# Designing a minibinder against ribonuclease P protein

Target, the ribonuclease P protein component from Pseudomonadota: MSVSHTEGAGNNGELRPAGISIGRLRKRPEFQRVAKGRRYHAPGFTVQCAPRDDNETLARFGLTITRKVGTAVERNRIRRRLRAVLATSSDIPSKPGHDYVLVARREALYLPFPELIRDMQTAISGVGGKSRRKTPDKNPE

Starting binder, 80 residues: NEEIERERKRRLLEFLDRLSNDEEFEILKKYAFFLVIWGDSIEEIIREVMELAEEILEGEKLKEFRRRMREFIRRLREEQ

In silico complex, binder last:
């Protein structure tokens, strides 16, 4: 009876039960890899998603705000709003072992905060779903 | 000094954790922790948390938060 009692090996998210249990993307190659993955468009941002091959379960997030989105002041406000959305969405339906990038759109500057949160949850669920049929505003297929 | 900066961030997170379990305060705690992870300076984190509080807290909750945070900042700076 070779029991795979994997009780310690699969401890998913030593940090998840304690609140924010997400990692972060840090390096440009990681962002470039995720940019080639799946995407889901929302009014205030586009979510990009790609799986990792590192066998780690922690979901990781990144944020991209290009200069064409607005002035420095506007970009700082967008960054704050989207960071807060990420922080408050720590219970979002992200998939283990996946990387996500939010690519900011100018609309994030003025969209209602509750709408940004709701759109984030919907986008994460849709972009990483197992062939889900969620299409926010386009024709199916 | 990096060790002092790290200690101040830890104290900020502990301070926020003791305030309340209300949904809005949980948002503030999560935001502060997120900014710590992303490597922001303690001064920048404090500013960002206060600005977010202005957007999500109201009335007596906001007034009380301002009072407690300003007192926390005062004590933090008096310790150099």
């Amino acid at each position: 009876m070779s029991v795979s009692h994997t009780e310690g090996a699969g401890n998913n998210g030593e940090l998840r039960p304690a609140g924010i249990s997400i990692g972060r993307l840090r390096k440009r190659p990681e962002f470039q890899r995720v940019a080639k993955g799946r995407r889901y468009h929302a009014p205030g941002f586009t979510v990009q998603c790609a799986p990792r091959d590192d066998n780690e379960t922690l979901a990781r997030f990144g944020l991209t705000i290009t200069r064409k989105v607005g002035t420095a002041v506007e970009r700082n406000r967008i960054r704050r709003r989207l960071r807060a959305v990420l922080a408050t969405s720590s219970d979002i339906p992200s998939k283990p072992g996946h990387d996500y990038v939010l690519v900011a759109r100018r609309e994030a500057l003025y969209l209602p905060f509750p709408e940004l949160i709701r759109d984030m949850q919907t986008a994460i669920s849709g972009v990483g779903g197992k062939s889900r049929r969620k299409t926010p505003d386009k024709n199916p297929e | 000094n990096e060790e002092i900066e790290r200690e101040r961030k830890r104290r900020l997170l502990e301070f926020l954790d003791r305030l309340s379990n209300d949904e809005e305060f949980e948002i503030l705690k999560k935001y502060a922790f997120f900014l710590v992870i992303w490597g922001d300076s303690i001064e920048e984190i404090i500013r960002e948390v206060m600005e977010l509080a202005e957007e999500i807290l109201e009335g007596e909750k906001l007034k009380e938060f301002r009072r407690r945070m300003r007192e926390f900042i005062r004590r933090l700076r008096e310790e150099q």

The site centred on a target helix where Arg77, Arg80, Arg81 and Arg83 lay beside Ala84, Leu86, Ala87 and Thr88, with a loop around Ile20 and Arg24 nearby. The binder met it with its second and third helices. All structures and binding outcomes here were predicted by computation, and none was measured in the laboratory. Each design was built from, and compared with, the best so far, called the template.

## The arginine-rich helix

Glu48Gln with Glu55Arg ranked lower than the starting binder. Glu48 had formed a salt bridge with target Arg80, and Glu55 with target Arg77 and Arg81. No reliable pose emerged, plausibly because one negative charge was removed and another reversed beside a positive surface.

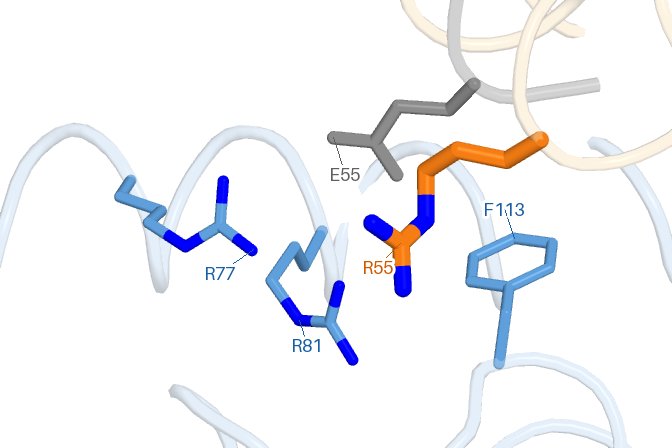
Glu55Arg near target Arg77, Arg81 and Phe113, with the old side chain gray, the new one orange and target residues blue. Here and below, any dashes link polar atoms that lie close in one sampled model; some don't hold up in repeat predictions, and the text doesn't count them.

Tyr31Gln with Leu35Asp was predicted to destabilize the complex. Tyr31 had rested on target Arg80, Arg83 and Ala84, and Leu35 on Arg83. The binder's placement became uncertain. Arginine has a hydrocarbon stem beneath its charged tip, which polar replacements may have covered poorly.

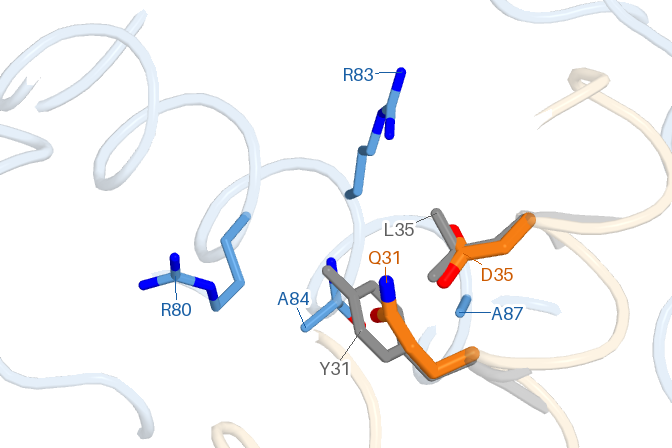
Tyr31Gln and Leu35Asp, laid onto the template's pose, with target Arg80, Arg83, Ala84 and Ala87.

Glu48Asp with Glu55Val also ranked lower, without a dependable pose. Aspartate kept the charge facing target Arg80 but shortened its reach, while valine could not form Glu55's salt bridges.

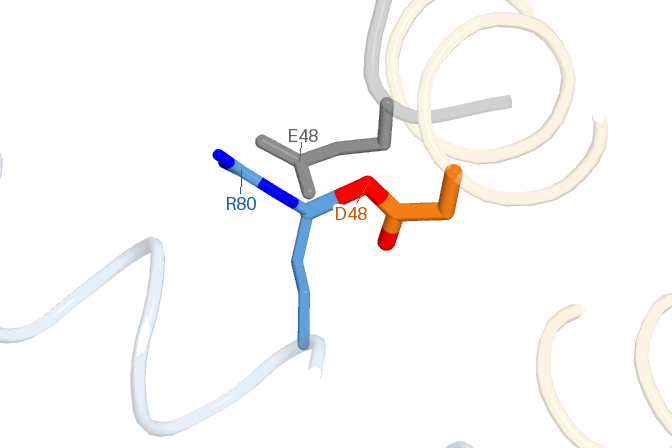
Glu48Asp beside target Arg80.

## The Ile20 loop and the neighbouring helix

Phe33Tyr with Ile37Ala ranked higher, and this design became the template. Phe33 had only grazed target Ile20, and Ile37 had lacked a steady partner. Now Tyr33 lay against target Ala18 and Ile20, Ala37 against Ile20, and binder Val36 against target Pro17. The smaller alanine may have let the loop approach, though neither substitution was tested alone.

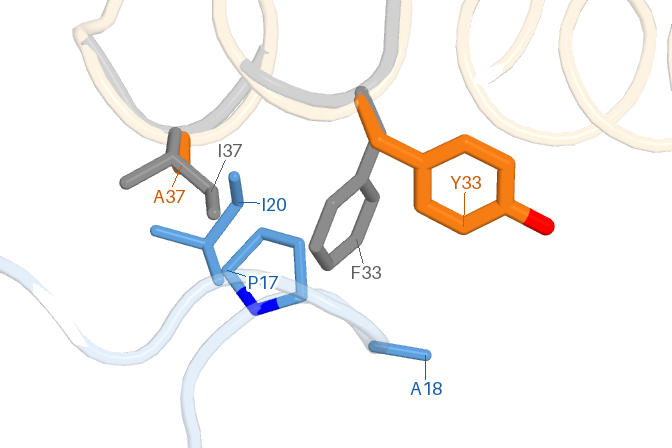
Ile37Ala and Phe33Tyr with target Pro17, Ala18 and Ile20, the old binder laid onto the new pose.

Tyr33Arg with Glu55Pro ranked far lower and gave no trustworthy pose. It removed both the ring on the target loop and Glu55's salt bridges, by then to target Arg77 and Arg80. Proline, lacking a backbone amide hydrogen, may also have disrupted the third helix.

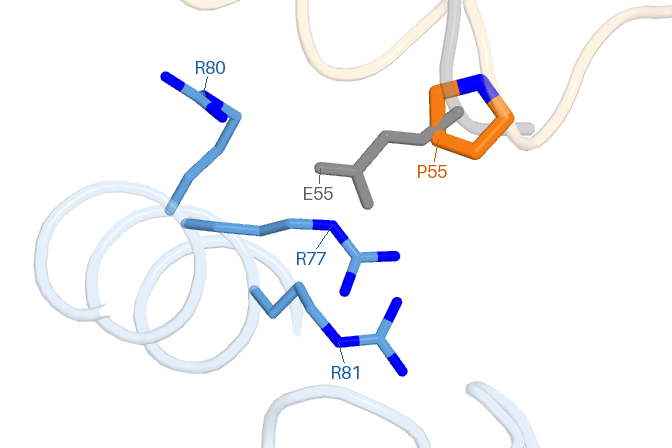
Glu55Pro, laid onto the template's pose, with target Arg77, Arg80 and Arg81.

Phe34Asp with Glu55Arg was predicted to destabilize the complex severely. Phe34 had nestled among target Ile22, Arg83, Leu86 and Ala87, a largely nonpolar setting where burying a charge would be costly. That, or the charge reversal at 55, could explain why no clear pose was found.

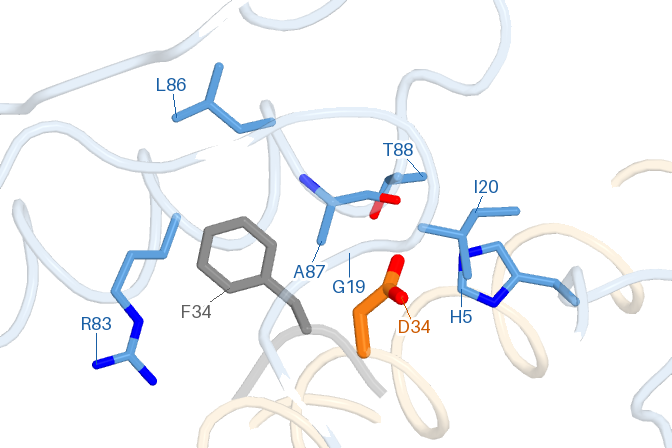
Phe34Asp with target residues including Ile20, Arg83, Leu86 and Ala87.

Leu35Gln with Trp38Tyr ranked lower. Like leucine, Gln35 only brushed target Arg83. Tyr38 kept a backbone hydrogen bond to target Arg26 and touched Gly23 and Arg24, but lost tryptophan's bond to Arg24 and its contact with Phe61. Binder Val36 also left target Pro17. The smaller ring probably filled this region less well.

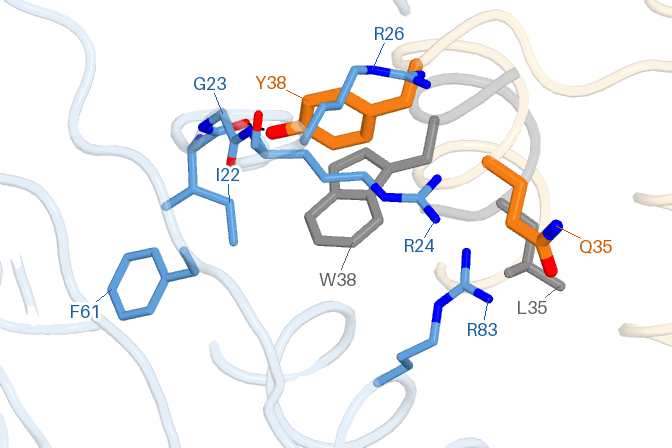
Trp38Tyr and Leu35Gln with target residues including Arg24, Arg26, Phe61 and Arg83.

Lys30Gln with Ala37Trp fell far down the ranking, with no settled pose. Lys30 had leaned on target Thr88 and Ala37 on target Ile20. Tryptophan may have crowded a space that suited alanine better than isoleucine.

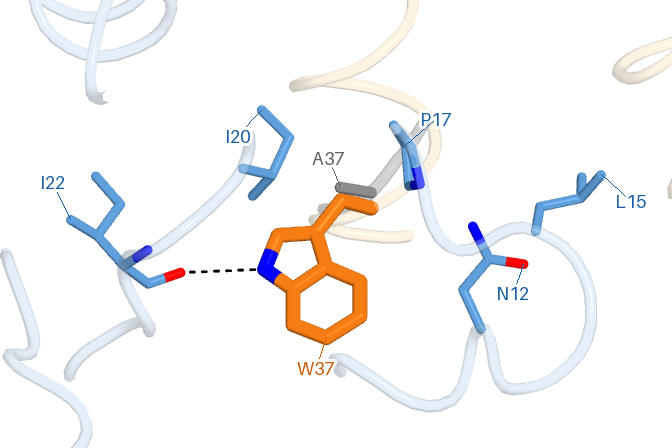
Ala37Trp with target residues including Pro17, Ile20 and Ile22.

Lys30Glu with Leu35Phe ranked much lower, and the binder could not be placed reliably. The substitutions reversed a charge beside target Thr88 and added bulk near target Arg83. The earlier contacts did not reveal which mattered.

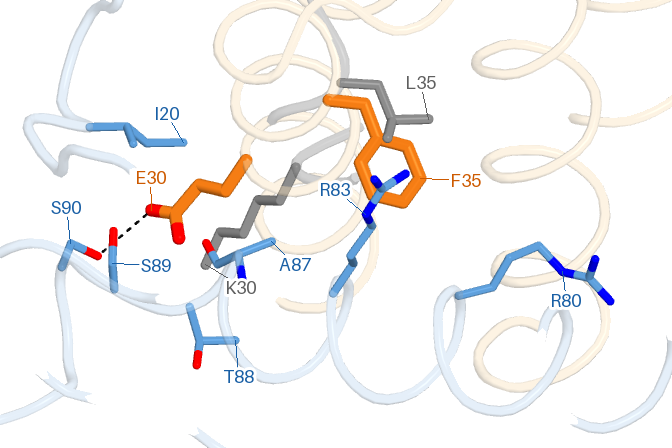
Lys30Glu and Leu35Phe with target residues including Arg83, Ala87 and Thr88.

Arg6Tyr with Glu55Arg was predicted to be strongly destabilizing and yielded no credible pose. Binder Arg6 had made no steady contact, so the likelier cause was replacing Glu55's salt bridges with a positive charge facing the target's arginines.

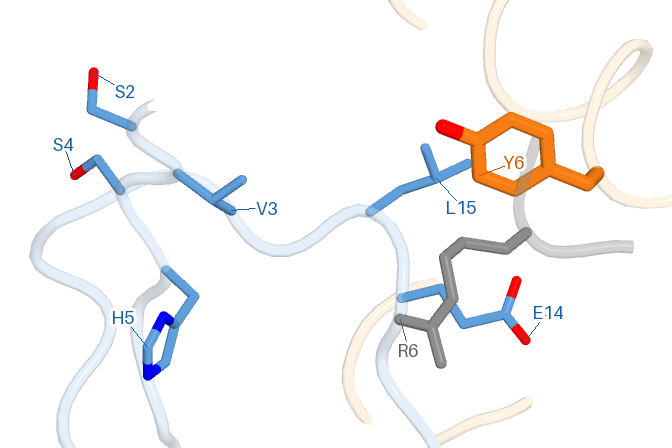
Arg6Tyr with target residues including His5, Glu14 and Leu15.

## The hollow around Ile22 and Ala87

The design combining Phe34Leu, Leu52Thr and Glu55Trp ranked lower. Its pose shifted, and Leu34 retained target Ile22 and Ala87 but not Arg83 or Leu86. Thr52 scarcely reached target Arg80, where leucine had packed. Trp55 lay on target Arg81 and Phe113, but gave up the salt bridges.

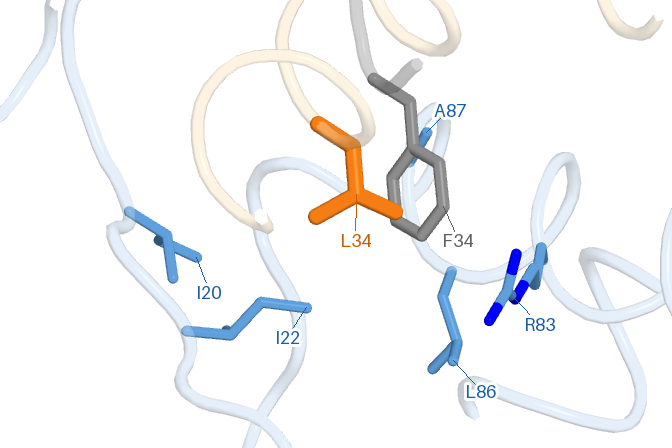
Phe34Leu with target Ile20, Ile22, Arg83, Leu86 and Ala87.

The combination of Lys30Arg, Phe34Leu and Asp40Val ranked far higher and became the template. Arg30 kept lysine's contact with target Thr88 and added hydrogen bonds to the backbone of target Gly19 and Ala87. Leu34 exchanged target Leu86 for Ile20 while keeping Ile22, Arg83 and Ala87. Val40 had no steady partner, so Asp40's salt bridge to target Arg83 was dispensable here. Leu34 had now appeared in both a lower- and a higher-ranking design, a reminder that a grouped result cannot be assigned to one substitution.

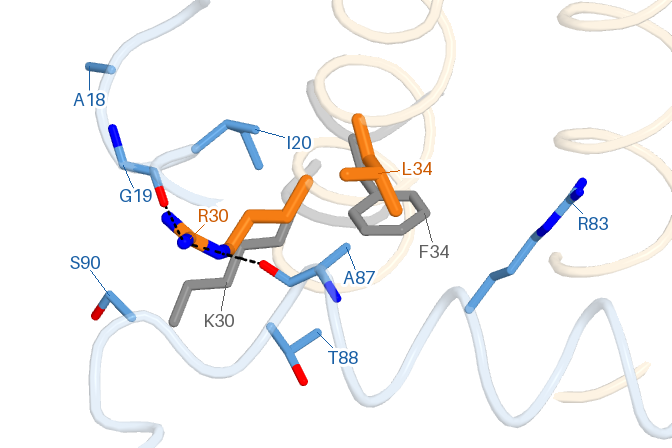
Phe34Leu and Lys30Arg with target residues including Gly19, Ile20, Arg83 and Ala87.

Leu34Gly with Ile56Lys ranked far lower, leaving the pose unresolved. Glycine removed the side chain bridging the target's loop and helix, and tends to loosen helices. Lysine put a charge where Ile56 had touched target Phe113.

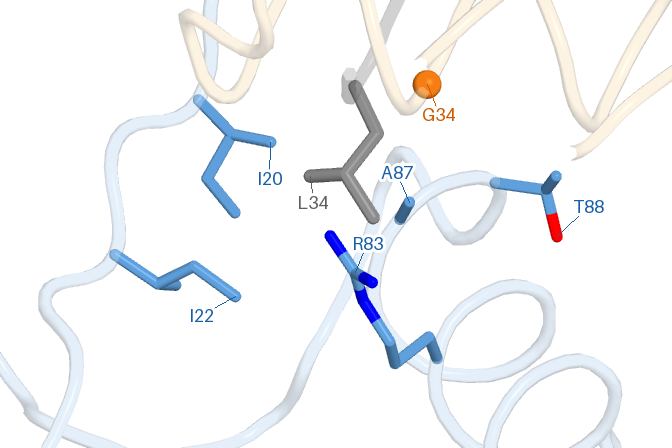
Leu34Gly with target Ile20, Ile22, Arg83, Ala87 and Thr88.

## The surfaces around Arg24 and Arg80

Together, Arg6Leu, Trp38Glu and Glu48Asp were predicted to destabilize the complex greatly. Leu6 gained contact with target Leu15. Glu38 formed a salt bridge with target Arg83, but lost tryptophan's contacts with Gly23, Arg24 and Arg26. Asp48 hardly reached target Arg80, which paired with binder Glu51 and Glu55 instead. The new salt bridges apparently could not make up for the losses.

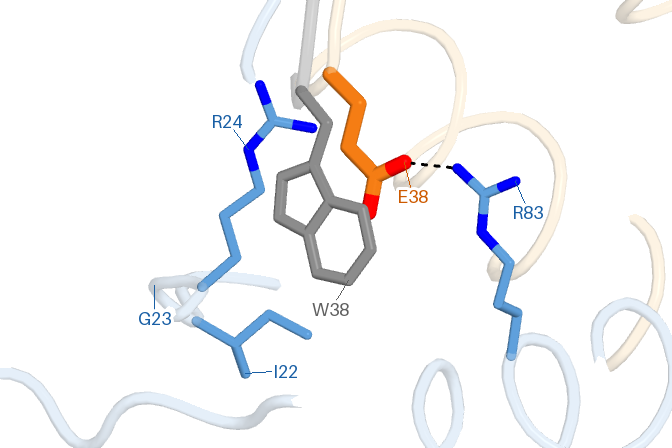
Trp38Glu with target Ile22, Gly23, Arg24 and Arg83.

Asp22Ser with Tyr31Phe was predicted to stabilize the complex and was carried forward as the template. Binder position 22 made no steady contact before or after, and Phe31 covered target Arg80, Arg83 and Ala84 just as tyrosine had, suggesting the hydroxyl was unnecessary. Binder Leu35 settled against target Arg83 and Trp38 regained its backbone hydrogen bond to target Arg24, while binder Ile27 and Arg30 left target Thr88. These small changes did not clearly explain the gain.

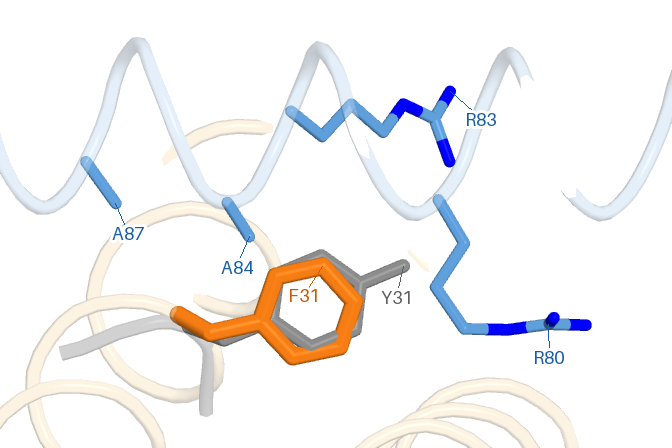
Tyr31Phe with target Arg80, Arg83, Ala84 and Ala87.

Trp38Leu with Glu51Val ranked much lower. Val51 still touched target Arg80, but Leu38 reached only target Arg24 and Arg83, losing Gly23, Phe61, Leu86 and the backbone hydrogen bond. The pose moved, and binder Leu13, Tyr33 and Leu34 each lost contact with part of the target loop. Tryptophan's broad ring may have helped hold that whole side in place.

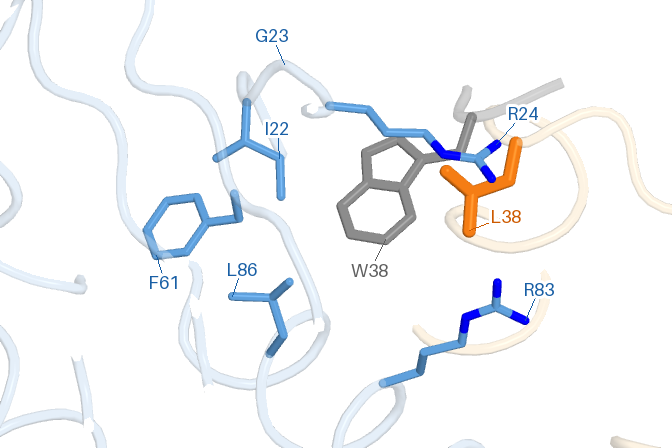
Trp38Leu with target residues including Gly23, Arg24, Phe61 and Leu86.

Glu48Arg with Ile56Val dropped far below the template in rank. Val56 packed against target Phe113, which isoleucine had by then only skimmed. Arg48 lost the salt bridge to target Arg80, and although binder Glu51 took it over, repulsion between the arginines was a plausible cause.

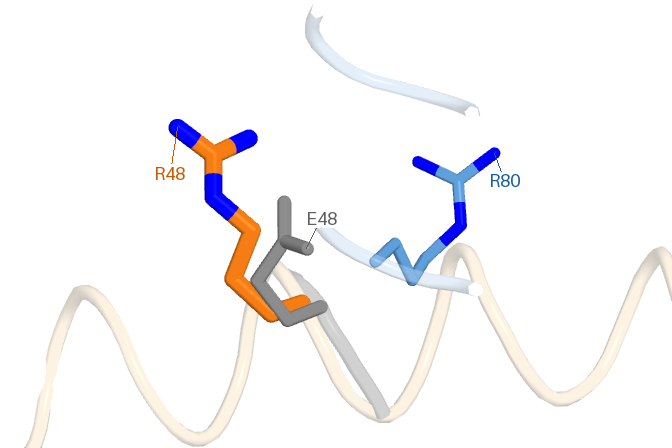
Glu48Arg beside target Arg80.

Arg6Asn with Arg30Lys ranked about level with the template, which was kept. Asn6 lost the contact Arg6 now made with target Leu15, while Lys30 rested on target Ala87 as arginine had. Neither binder arginine seemed essential in this setting.

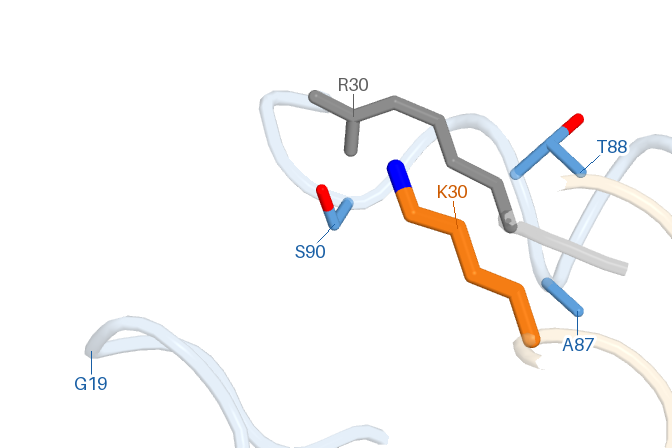
Arg30Lys with target Gly19, Ala87, Thr88 and Ser90.

## The whole interface

The best design carried Asp22Ser, Lys30Arg, Tyr31Phe, Phe33Tyr, Phe34Leu, Ile37Ala and Asp40Val. It ranked far higher than the starting binder, with a confidently predicted interface.

Final sequence: NEEIERERKRRLLEFLDRLSNSEEFEILKRFAYLLVAWGVSIEEIIREVMELAEEILEGEKLKEFRRRMREFIRRLREEQ

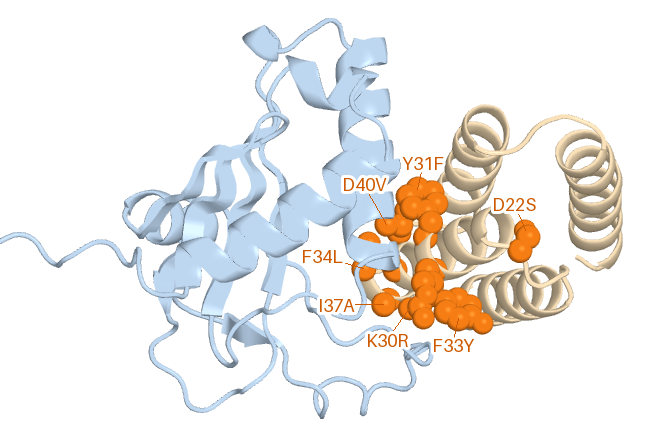
The final complex, target pale blue and binder pale orange, with side chains that differ from the start as orange spheres.

The predictions favored a nonpolar face on the binder's second helix, flanked by acids on the third, although every substitution was tested alongside others. On the second helix, they favored an aromatic ring at 31 and leucine at 35 over the target's arginine stems, and leucine or phenylalanine at 34 between target Ile22 and Ala87. Tyr33 and a small Ala37 suited the target's Pro17 and Ile20, Trp38 spanned target Arg24 and Phe61, and either arginine or lysine served at 30. On the third helix, they favored glutamate at 48 and 55 for target Arg77, Arg80 and Arg81, with Glu51 and Leu52 also against Arg80.

The changes to avoid, by these predictions, were removing, shortening or reversing the acids at 48 and 55, making 31 or 35 polar, placing charge or glycine at 34, adding bulk at 37, and replacing Trp38 with anything smaller.